Side-chain changes in a minibinder against a bacterial helix-turn-helix protein

How does a small protein grip a helix that is oily along one face and charged at its edges? The target here, a bacterial helix-turn-helix domain-containing protein, posed that problem with a stripe of phenylalanine, methionine and leucine bordered by acidic and basic residues. The binder was a three-helix protein of 83 residues. Every structure and binding effect was computed, not measured.

Target sequence: MEIVNIEARTFEAMLSAFRTFADRLDTLCRLYGDMEEKKWLDNQEVCLLLKVSPRTLQTLRDNGTLAYTQICHKTYYKPGDVESIIRIVEERRKRAESMGKSI

Starting binder sequence: SMQLIKLAGDAATFLAKLRIMAAKGMVSPKLYRSFLSLLSRRMRRLRRKIKKAGGDNRRALKFMLRVFRNFFNEVFRLYKASQ

Computed backbone of the complex, before any changes:
């Protein structure tokens, strides 16, 4: 009884360890591969697309408005994430213009 | 990066546990083949992504392939030894 339970737990721990490795591998493959297949954007490209300064882009990252991924100290953005906030950024620009501020 | 280091650690953890179970004769040929099949499919996908990648992205994928290849070879060695 005790020996069978120890072996069963050890076997299940092995399967769990494989699952953990496989999941991390799949996640990293998707992360790095999606950047190349879907042409993820860099800081300069996002600034041009959203019509914002690098400082404003940093604010969007820091306040969580725009999701980003950092790989080897470089920052990348999914096109869909950038597209999803275009309206928010435009509304903030319109509001700032009506108050005499610029973005 | 931290995630790549964690990947290598996960591989090492699995191999340590696999070696223990293999020494006890508790890994069936079918289970070895399942591990190898899953790994082989992922290696093939990883190689295709490396061909399309550039820059730092390609370097990260190549590191992953090195970890994965070493891992696959060790699982395969244990499988052959169990025959």
């Amino acid at each position: 009884m005790e020996i069978v339970n120890i072996e069963a737990r050890t076997f299940e721990a092995m399967l769990s360890a494989f699952r953990t490795f496989a999941d991390r591998l799949d996640t990293l493959c998707r992360l790095y591969g999606d950047m190349e297949e879907k042409k993820w954007l860099d800081n300069q490209e996002v600034c041009l697309l959203l019509k914002v300064s690098p400082r404003t882009l940093q604010t969007l990252r820091d306040n969580g408005t725009l999701a980003y991924t950092q790989i080897c100290h470089k920052t990348y953005y999914k096109p869909g994430d950038v597209e999803s906030i275009i309206r928010i950024v435009e509304e903030r620009r319109k509001r700032a213009e009506s108050m005499g501020k610029s973005i | 990066s931290m995630q790549l280091i964690k990947l290598a650690g996960d591989a090492a953890t699995f191999l340590a546990k696999l070696r223990i179970m293999a020494a006890k004769g508790m890994v069936s040929p079918k289970l070895y083949r399942s591990f190898l099949s899953l790994l082989s499919r992922r290696m093939r996908r990883l190689r295709r992504k490396i061909k399309k990648a550039g820059g730092d992205n390609r370097r990260a994928l190549k590191f992953m392939l090195r970890v994965f290849r070493n891992f696959f070879n060790e699982v395969f060695r244990l499988y052959k030894a169990s025959q």

Each candidate was made from the baseline, meaning the best design so far, and compared with it. All changes were to the binder.

The first candidate changed Met21 to Val in helix 1, and its expected binding was on par with the baseline's. Valine touched the target's Thr10, Phe11 and Met14 just as methionine had, so a shorter nonpolar group seemed sufficient. The starting design remained the baseline.

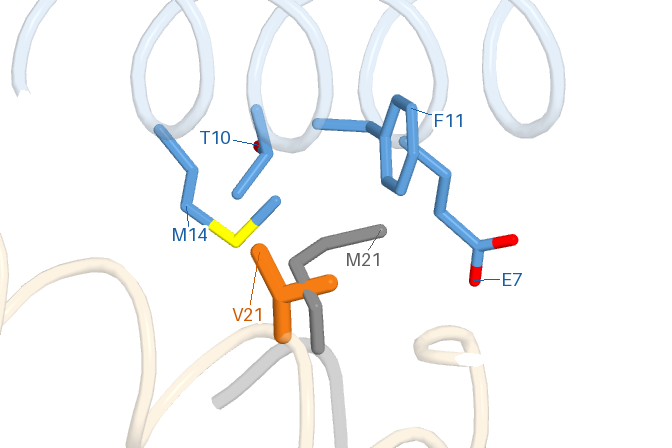
Met21 to Val beside target Glu7, Thr10, Phe11 and Met14, with the old side chain gray, the new one orange and target residues blue. Each close-up shows one of several predicted models, with close polar atoms joined by dashes; only those that persist from model to model count as bonds in the text.

With Gln3 to Tyr and Met21 to Ile, both in helix 1, the binder was expected to bind less tightly. Gln3 had hydrogen-bonded to target Arg24 and rested against target Leu28. Losing that bond may have mattered, but the candidate could not be placed reliably on the target, and neither change could be blamed alone.

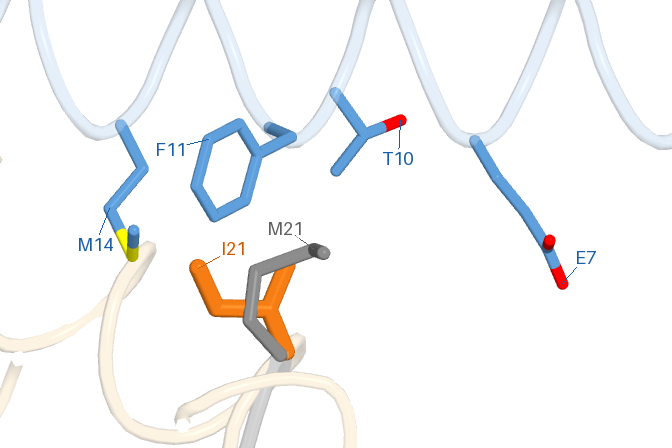
Met21 to Ile, laid onto the earlier pose, near target Glu7, Thr10, Phe11 and Met14.

Predicted binding after Leu7 to Gln and Met26 to Leu was worse than the baseline's. Leu7, in helix 1, had nestled among the target's Phe21, Arg24, Leu25 and Leu28, while Met26 reached target Glu7 from a loop. No trustworthy arrangement emerged for this candidate, though a polar amide would plausibly suit Leu7's largely oily surroundings poorly.

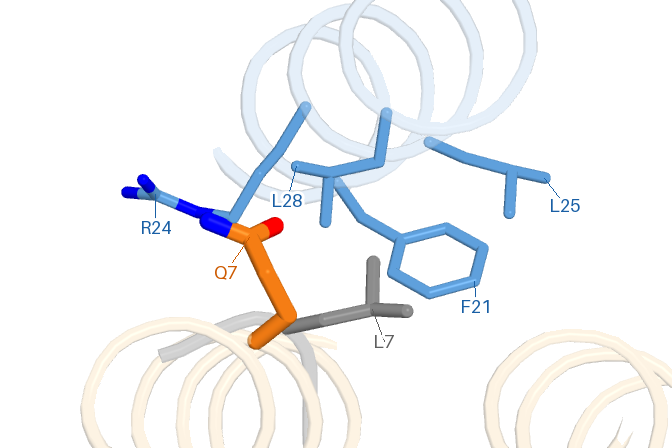
Leu7 to Gln, laid onto the earlier pose, among target Phe21, Arg24, Leu25 and Leu28.

For the Leu38 to Gln candidate, expected binding was far stronger than the baseline's. Both side chains lay against target Phe18 from helix 2, so the contacts did not explain the gain. Perhaps glutamine suited a partly exposed position, offering carbons to the ring and an amide to water. This became the baseline.

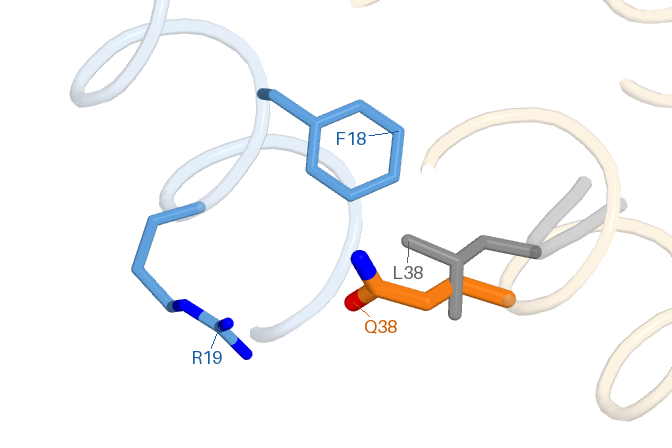
Leu38 to Gln beside target Phe18 and Arg19.

With Met21 to Val and Ala60 to Ile, the binder was expected to bind about as tightly. Valine again preserved methionine's contacts, and isoleucine in helix 3 met target Tyr32 as alanine had. The binder's Met64 meanwhile lost touch with target Leu25 and Tyr32. Neither change was kept.

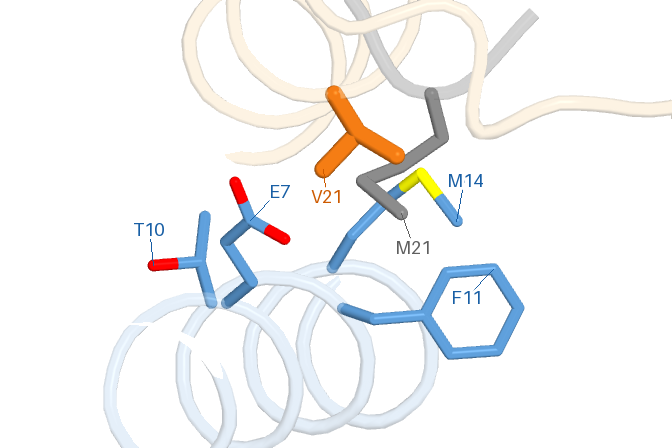
Met21 to Val near target Glu7, Thr10, Phe11 and Met14.

Modelled binding after Lys17 to Tyr and Phe68 to Thr was better than the baseline's, and both were carried forward. In helix 1, tyrosine kept lysine's contacts with target Ala13 and Met14 and exchanged target Ala17 for Thr10. In helix 3, threonine only grazed the target's Phe21 and Leu25, where phenylalanine had packed. Elsewhere, binder Lys24 gained a salt bridge to target Glu7, and binder Phe71 reached target Phe18. The helices may have settled more favorably, through either change or both.

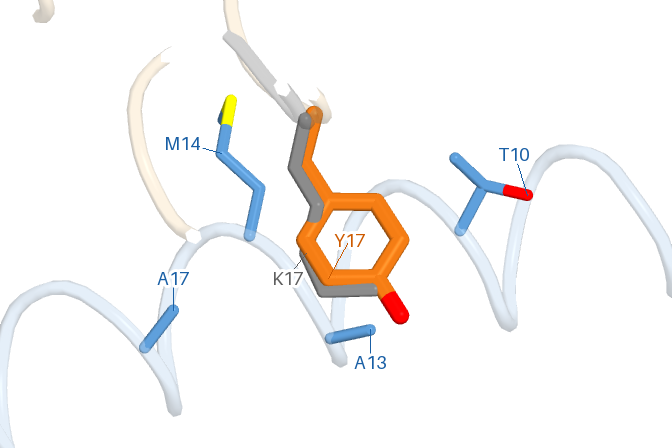
Lys17 to Tyr near target Thr10, Ala13, Met14 and Ala17, with the old binder laid onto the new pose.

For Phe14 to Leu, in helix 1, predicted binding was level with the baseline's. The ring had covered the target's Met14, Ala17 and Phe18; leucine left the methionine and reached target Phe21. This looked like an even trade of nonpolar contacts, and phenylalanine stayed.

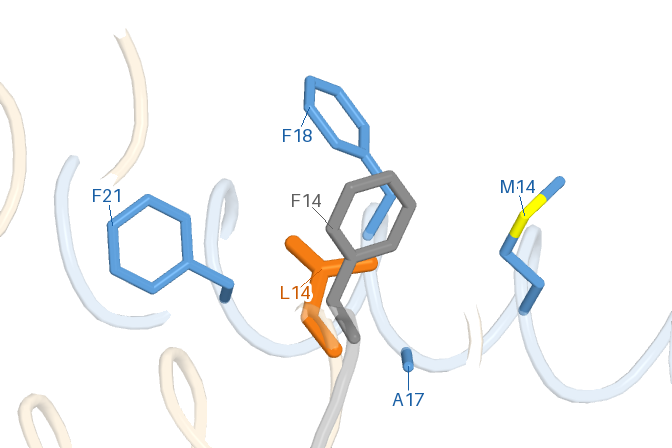
Phe14 to Leu against target Met14, Ala17, Phe18 and Phe21.

With Phe14 to Ser, the binder was expected to hold on about as tightly. Serine retained only target Ala17, while binder Leu31 picked up target Leu15. The change was not adopted, but it suggested that even a centrally placed ring could contribute less than its contacts implied.

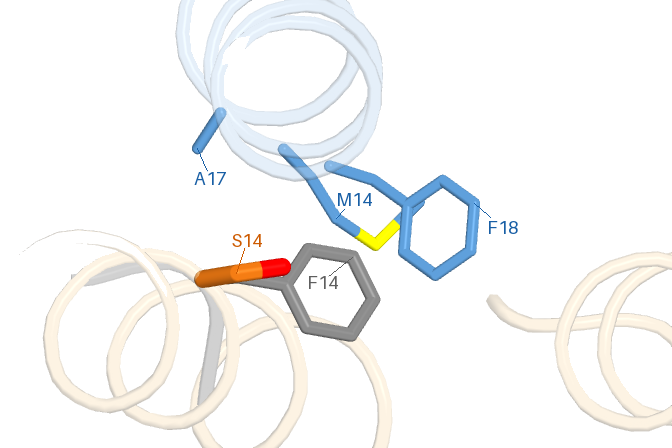
Phe14 to Ser near target Met14, Ala17 and Phe18, with the old binder laid onto the new pose.

Computed binding after Leu4 to Gln and Tyr17 to Leu was on par with the baseline's, and neither was retained. Binder position 4 sat at the fringe, only brushing the target with either side chain. Leucine at 17 gave up target Thr10 but still covered target Ala13 and Met14.

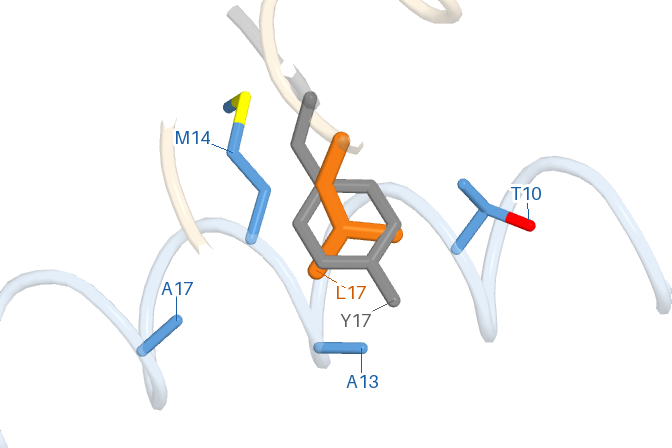
Tyr17 to Leu beside target Thr10, Ala13, Met14 and Ala17.

For Met26 to Lys with Phe35 to Val, expected binding resembled the baseline's. The lysine scarcely reached target Glu7, so opposite charges did not guarantee a salt bridge. Valine in helix 2 held target Phe18 but lost the ring's contacts with target Met14 and Leu15. The baseline stood.

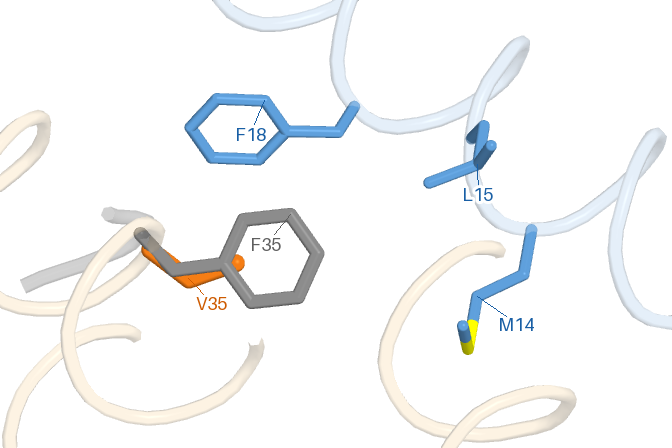
Phe35 to Val near target Met14, Leu15 and Phe18.

With Leu39 to Phe, in helix 2, the binder was predicted to bind about as tightly. Either residue met the target's Phe18 and Phe21, but binder Phe71 now lost both. The added ring may simply have displaced a neighbor, and leucine stayed.

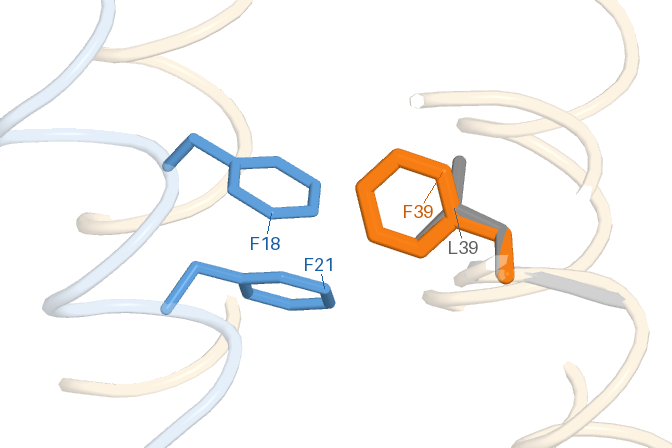
Leu39 to Phe against target Phe18 and Phe21, with the old binder laid onto the new pose.

Predicted binding after Asp10 to Phe and Phe14 to Lys was far worse than the baseline's. The new ring in helix 1 touched the target's Thr20, Phe21 and Arg24 but could not replace aspartate's salt bridge to that arginine. Lysine brought a charge against the target's nonpolar Met14, Ala17 and Phe18. Stripping water from an unpaired charge is costly, so either change could have hurt.

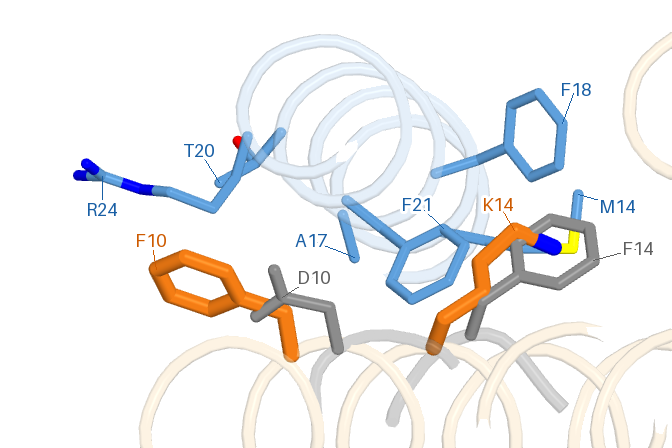
Asp10 to Phe and Phe14 to Lys along target Met14, Ala17, Phe18, Thr20, Phe21 and Arg24.

For Asp10 to Thr, expected binding was on par with the baseline's. Threonine lay against target Thr20 and Phe21, while target Arg24 lost both the salt bridge and its hydrogen bond from binder Gln3. Aspartate stayed, but losing its bridge seemed insufficient to explain the previous candidate's large drop.

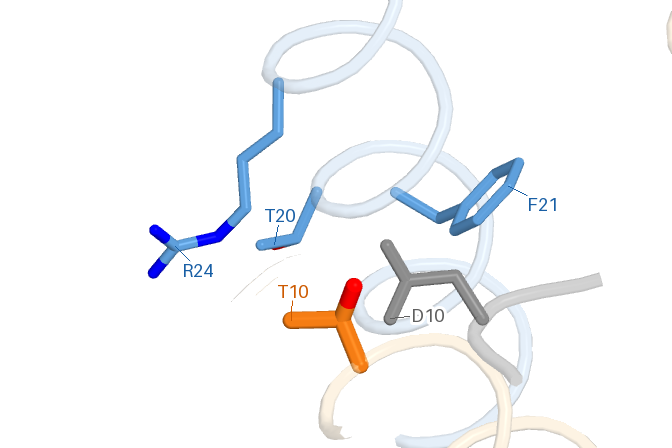
Asp10 to Thr beside target Thr20, Phe21 and Arg24.

With Thr13 to Tyr and Tyr17 to Phe, both in helix 1, modelled affinity was about the same, and neither was kept. Tyrosine rested on target Ala17, which threonine had only skimmed. Phenylalanine preserved the contacts with target Thr10, Ala13 and Met14, suggesting that the hydroxyl at binder position 17 was dispensable.

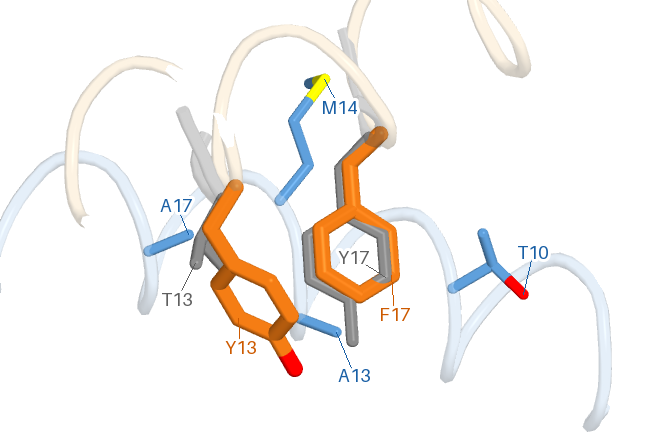
Tyr17 to Phe and Thr13 to Tyr near target Thr10, Ala13, Met14 and Ala17.

Computed binding after Lys6 to Val and Phe71 to Thr was better, making this the new baseline. Valine in helix 1 leaned on target Arg24 as lysine had, possibly relieving repulsion between positive charges. Threonine in helix 3 largely withdrew from target Phe18 and Phe21, while binder Leu31, Leu46 and Met64 gained target Leu15, Cys29 and Tyr32, respectively. The effects of removing charge and removing bulk could not be separated.

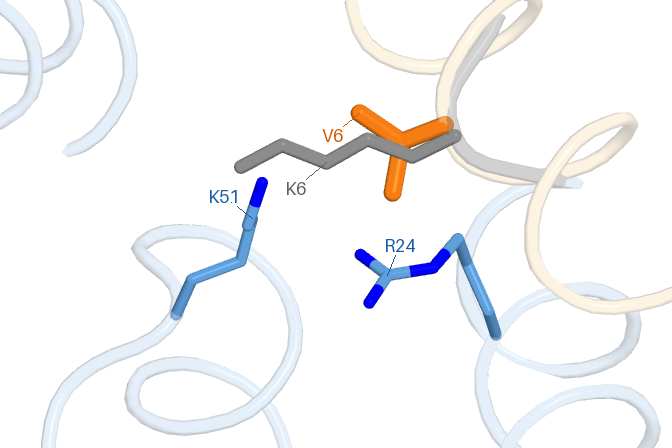
Lys6 to Val with target Arg24 and Lys51, the old binder laid onto the new pose.

For Met26 to Leu with Pro29 to Ser, expected binding matched the baseline's, which stayed in place. Leucine maintained the loop's contact with target Glu7, and position 29 in binder helix 2 had no consistent partner either way. This hinted that Leu7 to Gln had caused the earlier decline when paired with Met26 to Leu.

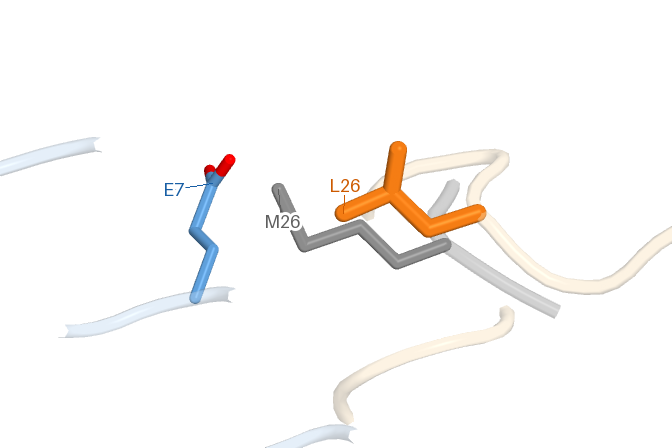
Met26 to Leu beside target Glu7.

With Leu7 to Arg, the binder was expected to bind far less tightly. Leucine's packing against target Phe21, Arg24, Leu25 and Leu28 vanished, and binder Gln3 and Val6 lost their contacts too. Arginine instead paired with target Glu90, close to the like charges of target Lys51 and Arg93. A new salt bridge apparently could not repay the loss of a hydrophobic anchor.

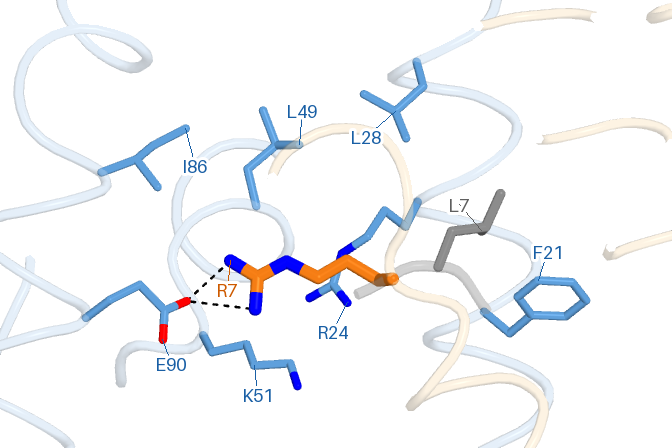
Leu7 to Arg with target Phe21, Arg24, Leu28, Lys51 and Glu90.

Predicted binding after Leu18 to Phe and Lys24 to Leu, both in helix 1, was comparable to the baseline's. Phenylalanine touched target Met14 as leucine had, while the salt bridge from binder position 24 to target Glu7 disappeared. That peripheral pairing seemed inessential, and neither change was adopted.

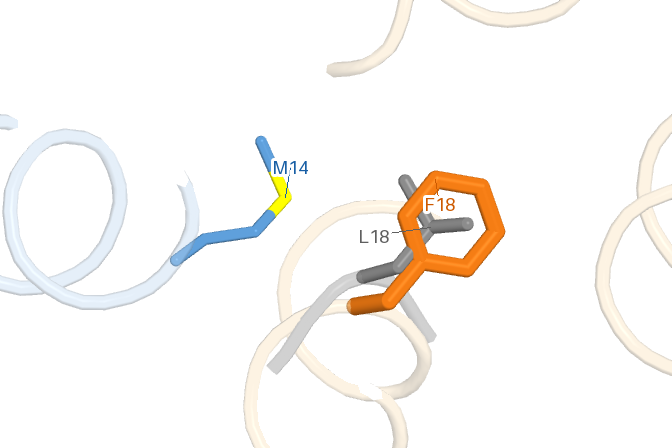
Leu18 to Phe against target Met14.

For Phe35 to Tyr with Asn57 to Asp, expected binding was on par with the baseline's. Tyrosine held target Met14 and Phe18 but lost target Leu15. Aspartate in helix 3 still touched target Tyr32, though without asparagine's hydrogen bond to its backbone. The baseline was unchanged.

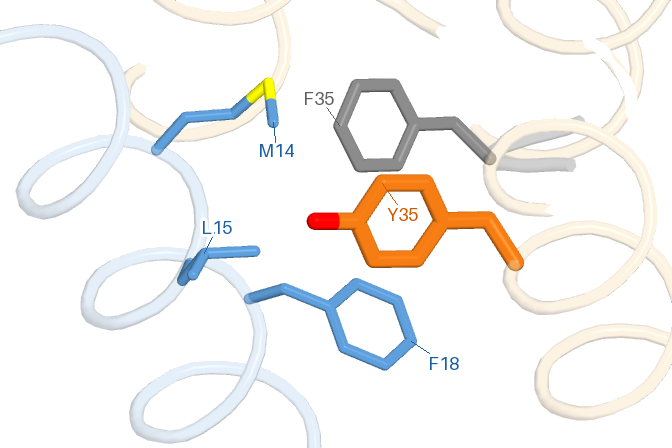
Phe35 to Tyr near target Met14, Leu15 and Phe18.

The best design overall combined Leu38 to Gln, Lys17 to Tyr, Phe68 to Thr, Lys6 to Val and Phe71 to Thr. Its interface was modelled with confidence, and its predicted binding was far better than the starting design's.

Final binder sequence: SMQLIVLAGDAATFLAYLRIMAAKGMVSPKLYRSFLSQLSRRMRRLRRKIKKAGGDNRRALKFMLRVTRNTFNEVFRLYKASQ

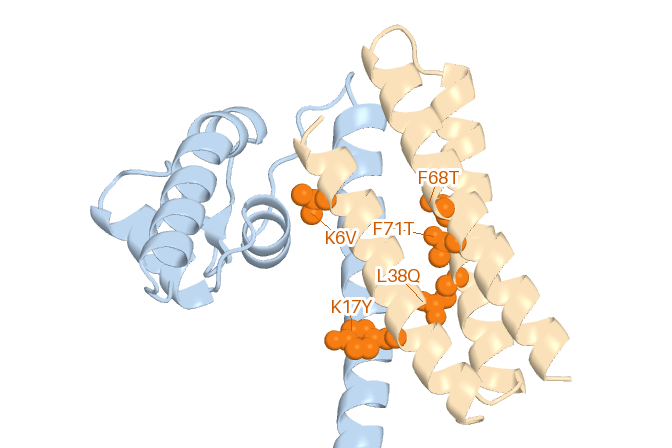
The final complex, with the target pale blue, the binder pale orange and side chains that differ from the start as orange spheres.

The predictions favored a binder that covered the target's oily stripe, most clearly with leucine at position 7 against target Phe21, Leu25 and Leu28. They also favored glutamine at binder position 38 beside target Phe18. Tyrosine at 17 and valine at 6 were each favored together with a threonine replacing a helix 3 phenylalanine, at 68 and 71 respectively. Binder positions 14, 18, 21, 35 and 39 supplied further nonpolar packing but tolerated different sizes. Along the edges, binder Asp10 paired with target Arg24, though threonine served equally, and binder Arg42 and Arg45, never varied, paired with target Asp26. The predictions argued against a polar or charged residue at binder position 7, against phenylalanine at 10 combined with lysine at 14, and against tyrosine at 3 combined with isoleucine at 21.